# Swapping residues in a minibinder against a Uma2 family endonuclease

The target is a Uma2 family endonuclease from Pseudonocardiales, possibly a single domain of it.

Target sequence: MGAPLSTTSLRTAADLSYEPDDGLRRELHDGVVLVVPSPNDDHSWEVRTADRALSATAPDDVYLLQNVGVHVGLRRLYVPDLVVVYRDAAFHDNGYDPGGVLLVVEVVSPSSVTLDRITKPAVYAEQIIPFYWRIEAEPRLFCHRLDPATGTYALDLELAPGEKADLTEPWSLTVDMGELVMPHKR

Starting binder sequence: SNMPDLVIQVLMEDGEIVNFTFEEDEDGDLIFYDLDEDGEELDPTEDEDIIDFLKKFVEKNFFPDR

Backbone model:
């Protein structure tokens, strides 16, 4: 077994088309593939509920998609839990171009806390994605908006467990944090 | 459970794809494990070039403030 390949030989997003169809989700991080952890019931419920809250009042020029790739660099393909794309967004080589992405939502797992708090938002901001939402345990929601003057996300709103808020961005919608908890766990 | 739920797949110079996972030991040092094709076998990784590569990757992506 030799050493890992040099940077010029690392994998690209297009190379992921040749991965086996084994049902595993893969992200590409600087030419290295990460196999994404399987969601548990809370994670799945949180993604599904966020999708419903956003979809309820979504404008007609966007799609909400789950587990679809986004190009975030030559050797970077992230697969956010939920993505909002414009209807004319370009899709190629297993992912959407980032210029067609309005919002990324990540539901944080324990194995990837720093990835979702620091690394991914820095990369999403570099790609000029206007909004980034992070859902952590409890649940707690962090709604970020890109500040183009700094190239980083500003935290617009943090919602604690059980809170309800009416938002104006990314469009007018209501978030009820109580709904992010499966009913039998309430 | 100590079963890995995060897998790092690395393409080697010989064209082989090899799977790894990692954990921190009690001193905060990273330990890497080879995985079999089922993701079940956790032998510690011993190749120093592979360990150096994996350490750079993991520190950049999972511990960027170190």
């Amino acid at each position: 077994m030799g050493a890992p390949l040099s940077t010029t030989s690392l994998r690209t997003a297009a190379d992921l088309s040749y991965e086996p169809d084994d049902g595993l989700r893969r992200e590409l991080h600087d030419g290295v593939v990460l196999v994404v952890p399987s969601p548990n019931d809370d994670h799945s419920w949180e993604v599904r509920t966020a999708d419903r809250a956003l979809s309820a009042t979504a404008p007609d020029d966007v799609y909400l998609l789950q587990n679809v790739g986004v190009h975030v660099g030559l050797r970077r393909l992230y697969v956010p839990d939920l993505v909002v794309v414009y209807r004319d967004a370009a899709f190629h080589d297993n992912g959407y171009d980032p210029g067609g992405v309005l919002l990324v939502v990540e539901v944080v797992s324990p194995s990837s806390v720093t990835l979702d708090r620091i690394t991914k938002p820095a990369v999403y901001a570099e790609q000029i994605i206007p909004f980034y939402w992070r859902i952590e345990a409890e649940p707690r929601l962090f709604c970020h908006r890109l500040d183009p003057a700094t190239g980083t996300y500003a935290l617009d709103l943090e919602l604690a467990p059980g809170e309800k808020a009416d938002l104006t961005e990314p469009w007018s919608l209501t978030v009820d944090m109580g709904e992010l908890v499966m009913p039998h766990k309430r | 459970s100590n079963m890995p739920d995060l897998v790092i797949q690395v393409l080697m110079e010989d064209g082989e794809i090899v799977n790894f996972t990692f954990e921190e030991d009690e001193d905060g040092d990273l330990i890497f494990y080879d995985l079999d094709e089922d993701g079940e076998e956790l032998d510690p990784t011993e190749d120093e070039d592979i360990i150096d590569f994996l350490k750079k990757f993991v520190e950049k992506n999972f511990f960027p403030d170190r």

All structures and binding effects described here are computed predictions, and none has been measured.

## Candidate 1

What does p.Gln9Glu/p.Met12Asp do to the starting binder, whose strand residue Gln9 hydrogen-bonds to target Arg11, Arg26 and Val33 while Met12 has no steady partner?

Predicted affinity increases, making this the current lead. Glu9 keeps the backbone pairing with Val33 and forms salt bridges with both arginines, which probably outweigh repulsion from target Glu19. Asp12 finds no partner, though a contribution from it cannot be excluded.

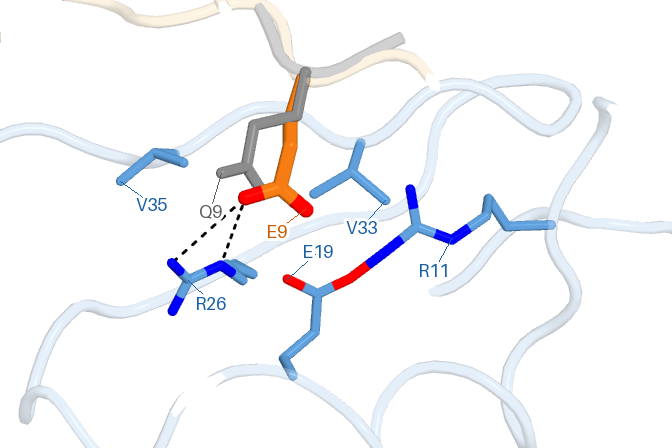
The p.Gln9Glu swap (old side chain gray, new orange) is shown with target Arg11, Glu19, Arg26, Val33 and Val35 (blue). Dashes in these pictures mark polar contacts in a single prediction; the text follows the consensus of the predictions, so the two can differ.

## Candidate 2

Binder Glu41 sits in a loop with no lasting target contact. How does p.Glu41Ile compare with the current lead?

Predicted affinity increases, and the swap is carried forward. Ile41 makes no lasting contact either, so the contacts do not explain the gain.

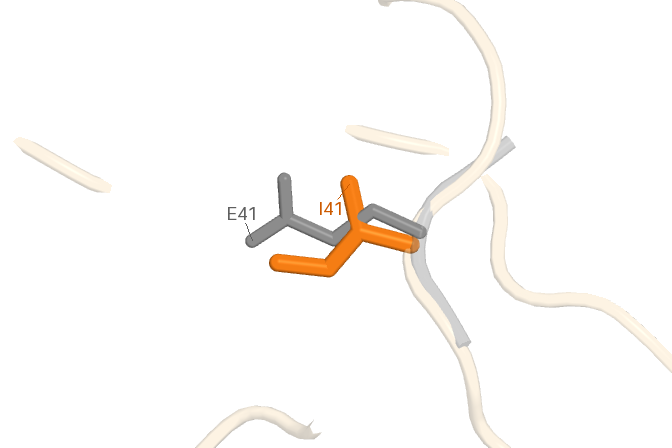
The p.Glu41Ile swap is shown, with no target residue near enough to draw.

## Candidate 3

Binder Pro64, in the C-terminal loop, rests against target helix residues Thr114 and Ile118. What follows from p.Pro64Leu?

Predicted affinity decreases. Leu64 keeps Ile118 but trades Thr114 for Thr119. Proline's rigid ring may hold the loop against this helix in a way leucine cannot.

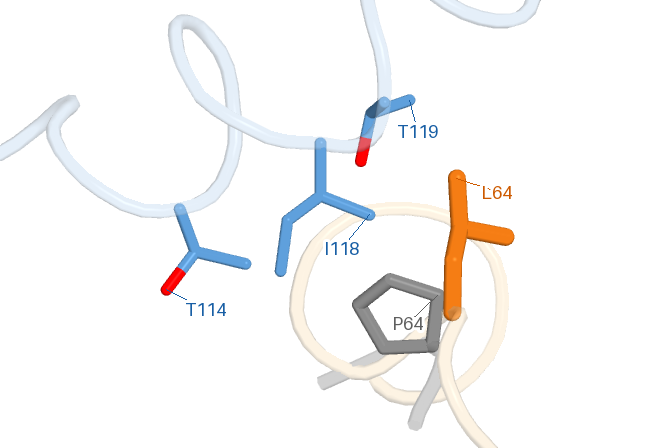
The p.Pro64Leu swap is shown with target Thr114, Ile118 and Thr119.

## Candidate 4

What happens with p.Asp12Ala/p.Pro64Met, which replaces the binder's unengaged Asp12 and the proline lying against target Thr114 and Ile118?

There is a large decrease in predicted affinity. Met64 shifts to Ile118 and Thr119, as leucine does, and Ala12 grazes target Pro4 and Leu5. Binder Glu13 gains target Ser6, while binder Phe57 loses target Leu34. Removing proline plausibly contributes, but the swaps' shares are unknown.

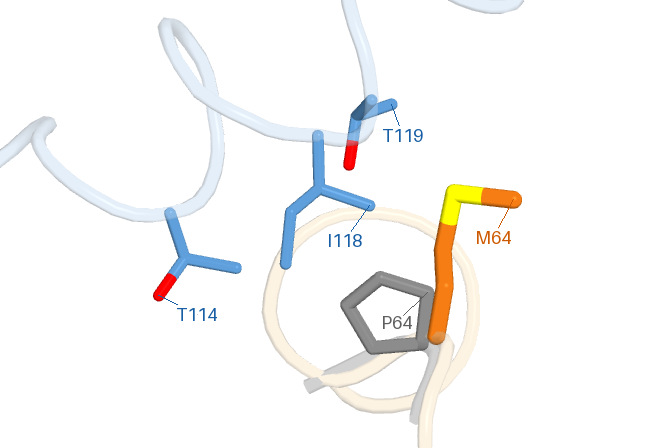
The p.Pro64Met swap is shown with target Thr114, Ile118 and Thr119.

## Candidate 5

The binder's helical Phe57 nestles against target His29, Val32 and Leu34, and its Pro64 against Thr114 and Ile118. How does p.Phe57Tyr/p.Pro64Gly fare?

Predicted affinity decreases sharply. Tyr57 loses Leu34 and Gly64 only brushes target Thr119, although binder Asn61 gains a hydrogen bond to His29. A hydroxyl may suit this largely nonpolar patch poorly, and glycine may loosen the loop; either could be responsible.

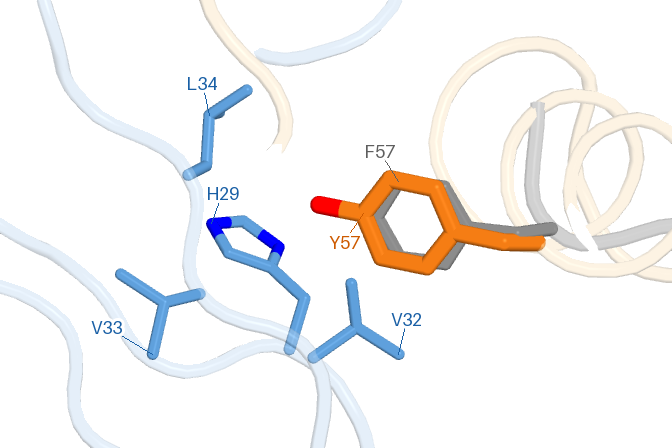
The p.Phe57Tyr swap is shown with target His29, Val32, Val33 and Leu34.

## Candidate 6

Binder Asp5 skims target Val35, Val36, Pro37 and Ser111, while binder Leu11 leans on target Arg11 and has a backbone hydrogen bond to Ser9. What is the effect of p.Asp5Glu/p.Leu11Lys?

Predicted affinity is about the same, and the current lead stays. Glu5 settles against Ser111. Lys11 keeps the backbone bond and forms a salt bridge with target Glu19, but lies near Arg11, so attraction and repulsion may cancel.

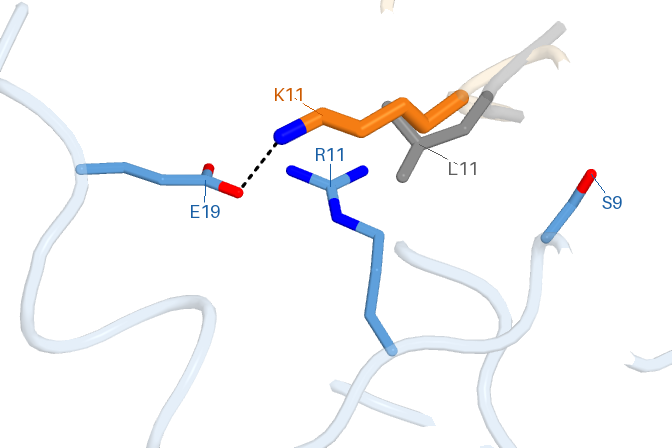
The p.Leu11Lys swap is shown with target Ser9, Arg11 and Glu19.

## Candidate 7

What comes of p.Asp65Trp, at a binder loop position that only grazes target Ile118?

Predicted affinity hardly moves, so the swap is not kept. Trp65 covers Thr114 and Ile118, and binder Glu13 reaches target Ala3, but binder Pro64 loses Thr114. The large ring seems to take over a contact its neighbor already supplies.

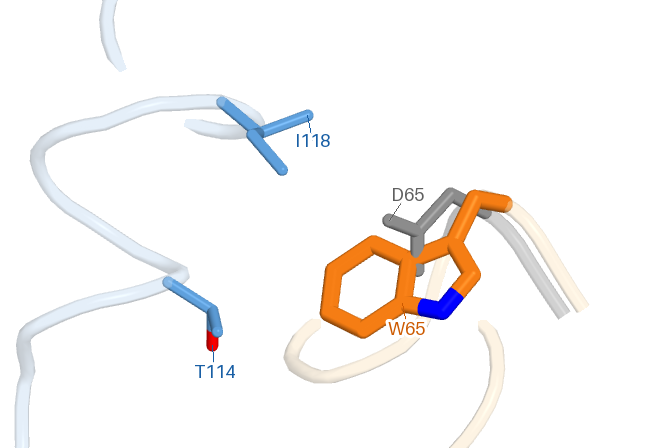
The p.Asp65Trp swap is shown with target Thr114 and Ile118.

## Candidate 8

Binder Ile8 lightly touches target strand residues Val32, Val33 and Leu34, while Glu9 pairs with Val33 and bridges to Arg11 and Arg26. What does p.Ile8Tyr/p.Glu9Asp do?

Predicted affinity decreases greatly, and the binder cannot be placed reliably, so its new contacts are unknown. Tyrosine might crowd the paired strands, or aspartate might be too short for the arginines.

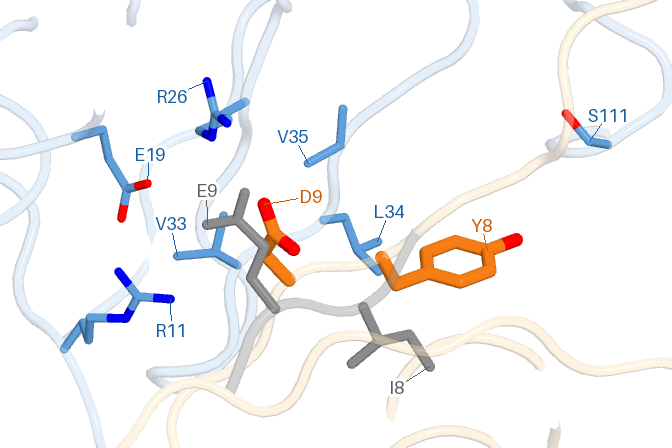
The p.Ile8Tyr/p.Glu9Asp variant is laid onto the earlier design's pose, with target Arg11, Glu19, Arg26, Val33, Leu34, Val35 and Ser111.

## Candidate 9

How does the binder respond to p.Ile8Ala/p.Phe57His, given that Ile8 skims target Val32 through Leu34 and Phe57 meets His29, Val32 and Leu34?

The result is a steep decrease in predicted affinity. Ala8 still skims the strand. His57 keeps Val32 but exchanges His29 and Leu34 for target Leu10 and a hydrogen bond to Asp30's backbone. Binder Phe53 and Val58 gain contacts, but salt bridges from binder Glu9 to Arg11 and binder Lys60 to Asp30 disappear. Together, the smaller side chains may unsettle the hydrophobic packing.

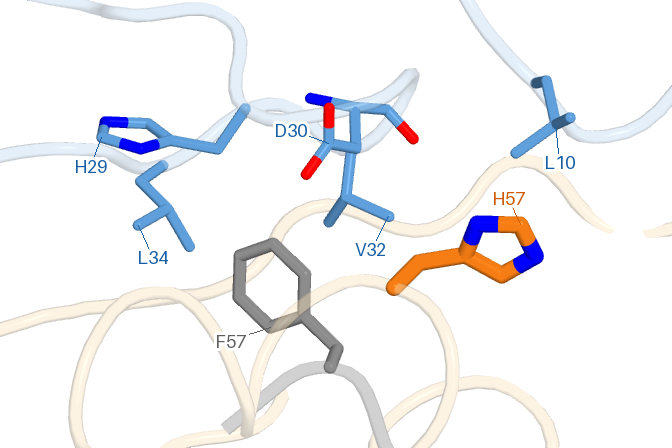
The p.Phe57His swap is shown with target Leu10, His29, Asp30, Val32 and Leu34.

## Candidate 10

Binder Glu9 forms salt bridges with target Arg11 and Arg26 and lies near Glu19. What does reversing its charge with p.Glu9Arg do?

Predicted affinity decreases. Arg9 keeps the Val33 pairing and bridges to Glu19, but gives up the arginine bridges and faces Arg26's like charge. Alongside some contact changes elsewhere, this suggests that the site prefers a negative charge.

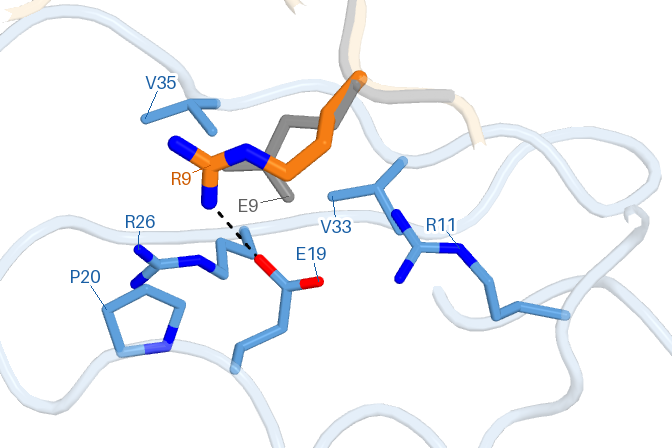
The p.Glu9Arg swap is shown with target Arg11, Glu19, Pro20, Arg26, Val33 and Val35.

## Candidate 11

Asp49, in the binder's helix, brushes target Gly2, Ala3 and Leu5. What about p.Asp49Glu?

Predicted affinity holds roughly level, leaving the current lead in place. Glu49 has no steady partner, suggesting that those glancing contacts contribute little.

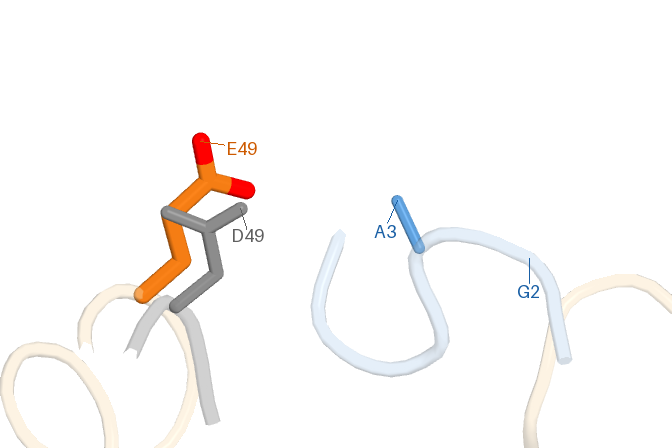
The p.Asp49Glu swap is shown with target Gly2 and Ala3.

## Candidate 12

Binder Glu9 engages target Arg11, Arg26, Val33 and Val35, and Asp65 grazes Ile118. Where does p.Glu9Ala/p.Asp65Glu leave the design?

Its predicted affinity decreases. Ala9 retains the backbone hydrogen bonds but cannot form salt bridges, while Glu65 rests more fully on Ile118. The missing charge is the likelier cause, in line with p.Glu9Arg, though neither swap is tested alone.

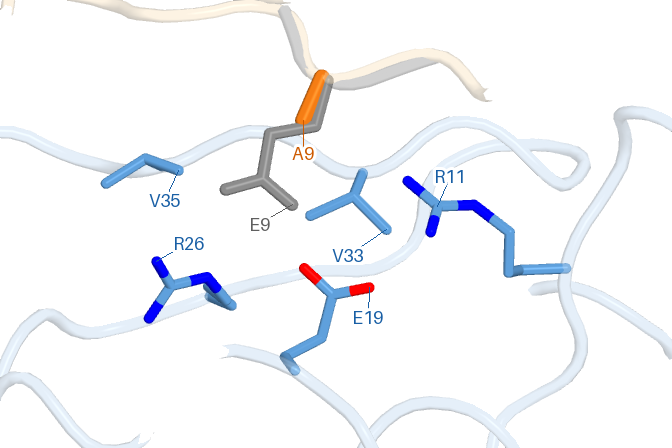
The p.Glu9Ala swap is shown with target Arg11, Glu19, Arg26, Val33 and Val35.

## Candidate 13

Binder loop residue Glu13 has no consistent target partner in the current lead. What does p.Glu13Lys bring?

Predicted affinity is essentially unchanged, and the swap is dropped. Lys13 is also unengaged, so charge here probably matters little. Binder Ile50 loses target Leu5, as it does in candidates 10 and 12, here without evident cost.

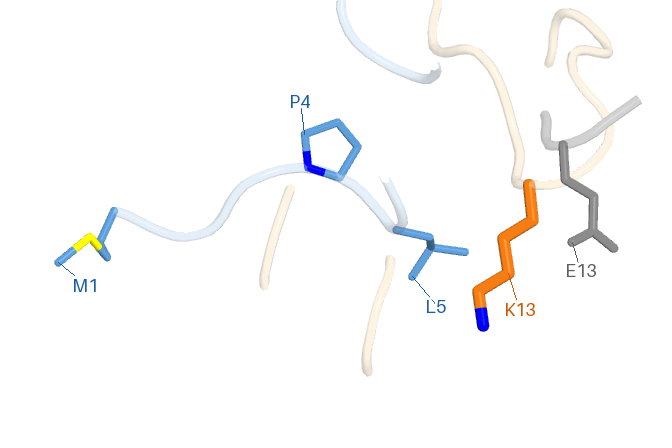
The p.Glu13Lys swap is shown with target Met1, Pro4 and Leu5.

## Candidate 14

Binder Gly39, in a loop, makes no steady contact, and helical Asn61 has a backbone hydrogen bond to target Thr119. How does p.Gly39Phe/p.Asn61Ile compare?

Predicted affinity increases, and this becomes the current lead. Phe39 lies against target Leu24, while Ile61 meets target His29 and keeps the Thr119 bond. Binder Met3 also settles onto target Leu24, Val35 and Pro37. Burying more nonpolar surface probably helps, but neither swap can be credited alone.

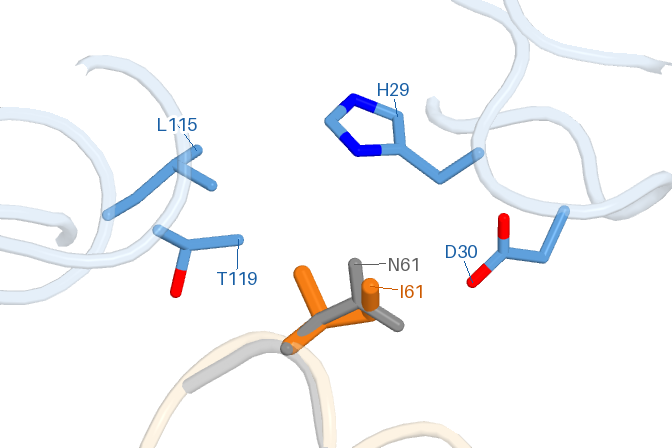
The p.Asn61Ile swap is shown with target His29, Asp30, Leu115 and Thr119.

## Candidate 15

Binder Glu13 now brushes target Ala3. What is the effect of p.Glu13Val?

Predicted affinity stays much the same, so the swap is not adopted. Val13 contacts Ala3 and Pro4, but the target's N-terminal loop may be too mobile to reward this.

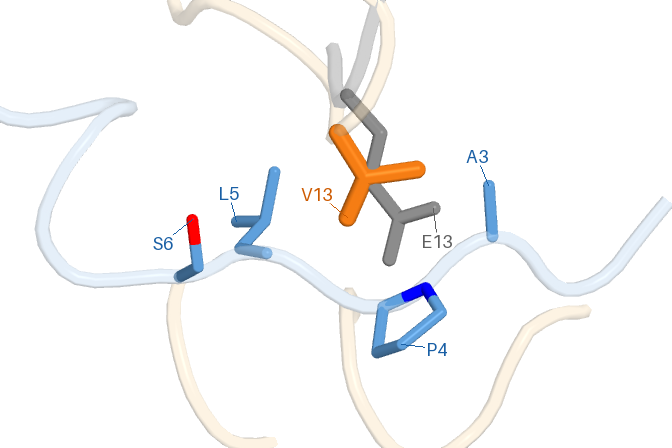
The p.Glu13Val swap is shown with target Ala3, Pro4, Leu5 and Ser6.

## The resulting design

Candidate 14 is the best overall, carrying p.Gln9Glu/p.Met12Asp/p.Gly39Phe/p.Glu41Ile/p.Asn61Ile. Its predicted affinity is far above that of the starting binder, and its interface is modelled with confidence.

Final binder sequence: SNMPDLVIEVLDEDGEIVNFTFEEDEDGDLIFYDLDEDFEILDPTEDEDIIDFLKKFVEKIFFPDR

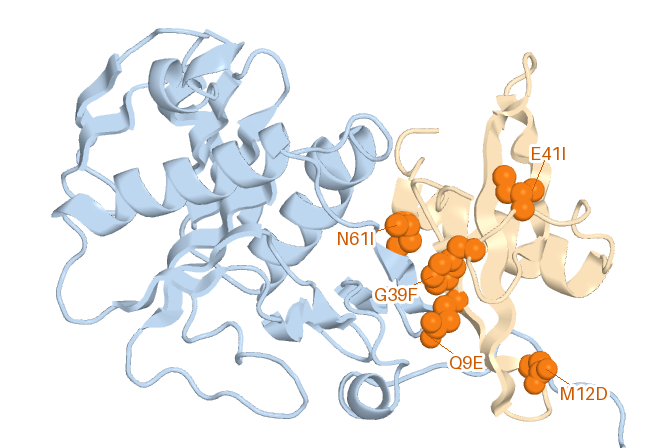
The final complex shows the target in pale blue and the binder in pale orange, with side chains that differ from the start as orange spheres.

## What this target wants from a binder

The predictions favor a binder strand whose backbone, at Val7 and Glu9, pairs with target Val35 and Val33. Position 9 does best with glutamate, which reaches target Arg11 and Arg26.

They also favor broad hydrophobic coverage: binder Ile8, Phe53, Phe57 and Phe62 over the target's Val32, Leu34 and Leu115 patch, Ile61 against His29, and Met3 and Phe39 at Leu24. Binder Pro64 sits against target Thr114 and Ile118, and binder Lys60 bridges to target Asp30, though that bridge is never tested alone. Ile41 is favored for reasons the contacts do not reveal.

The changes to avoid are a positive charge at binder position 9 and the loss of Pro64. Alanine or aspartate at 9, alanine or tyrosine at 8, and tyrosine or histidine at 57 also look unfavorable, although they appear only in paired swaps. The swaps tried at 5, 11, 13, 49 and 65 bring no clear predicted gain, even when they add contacts.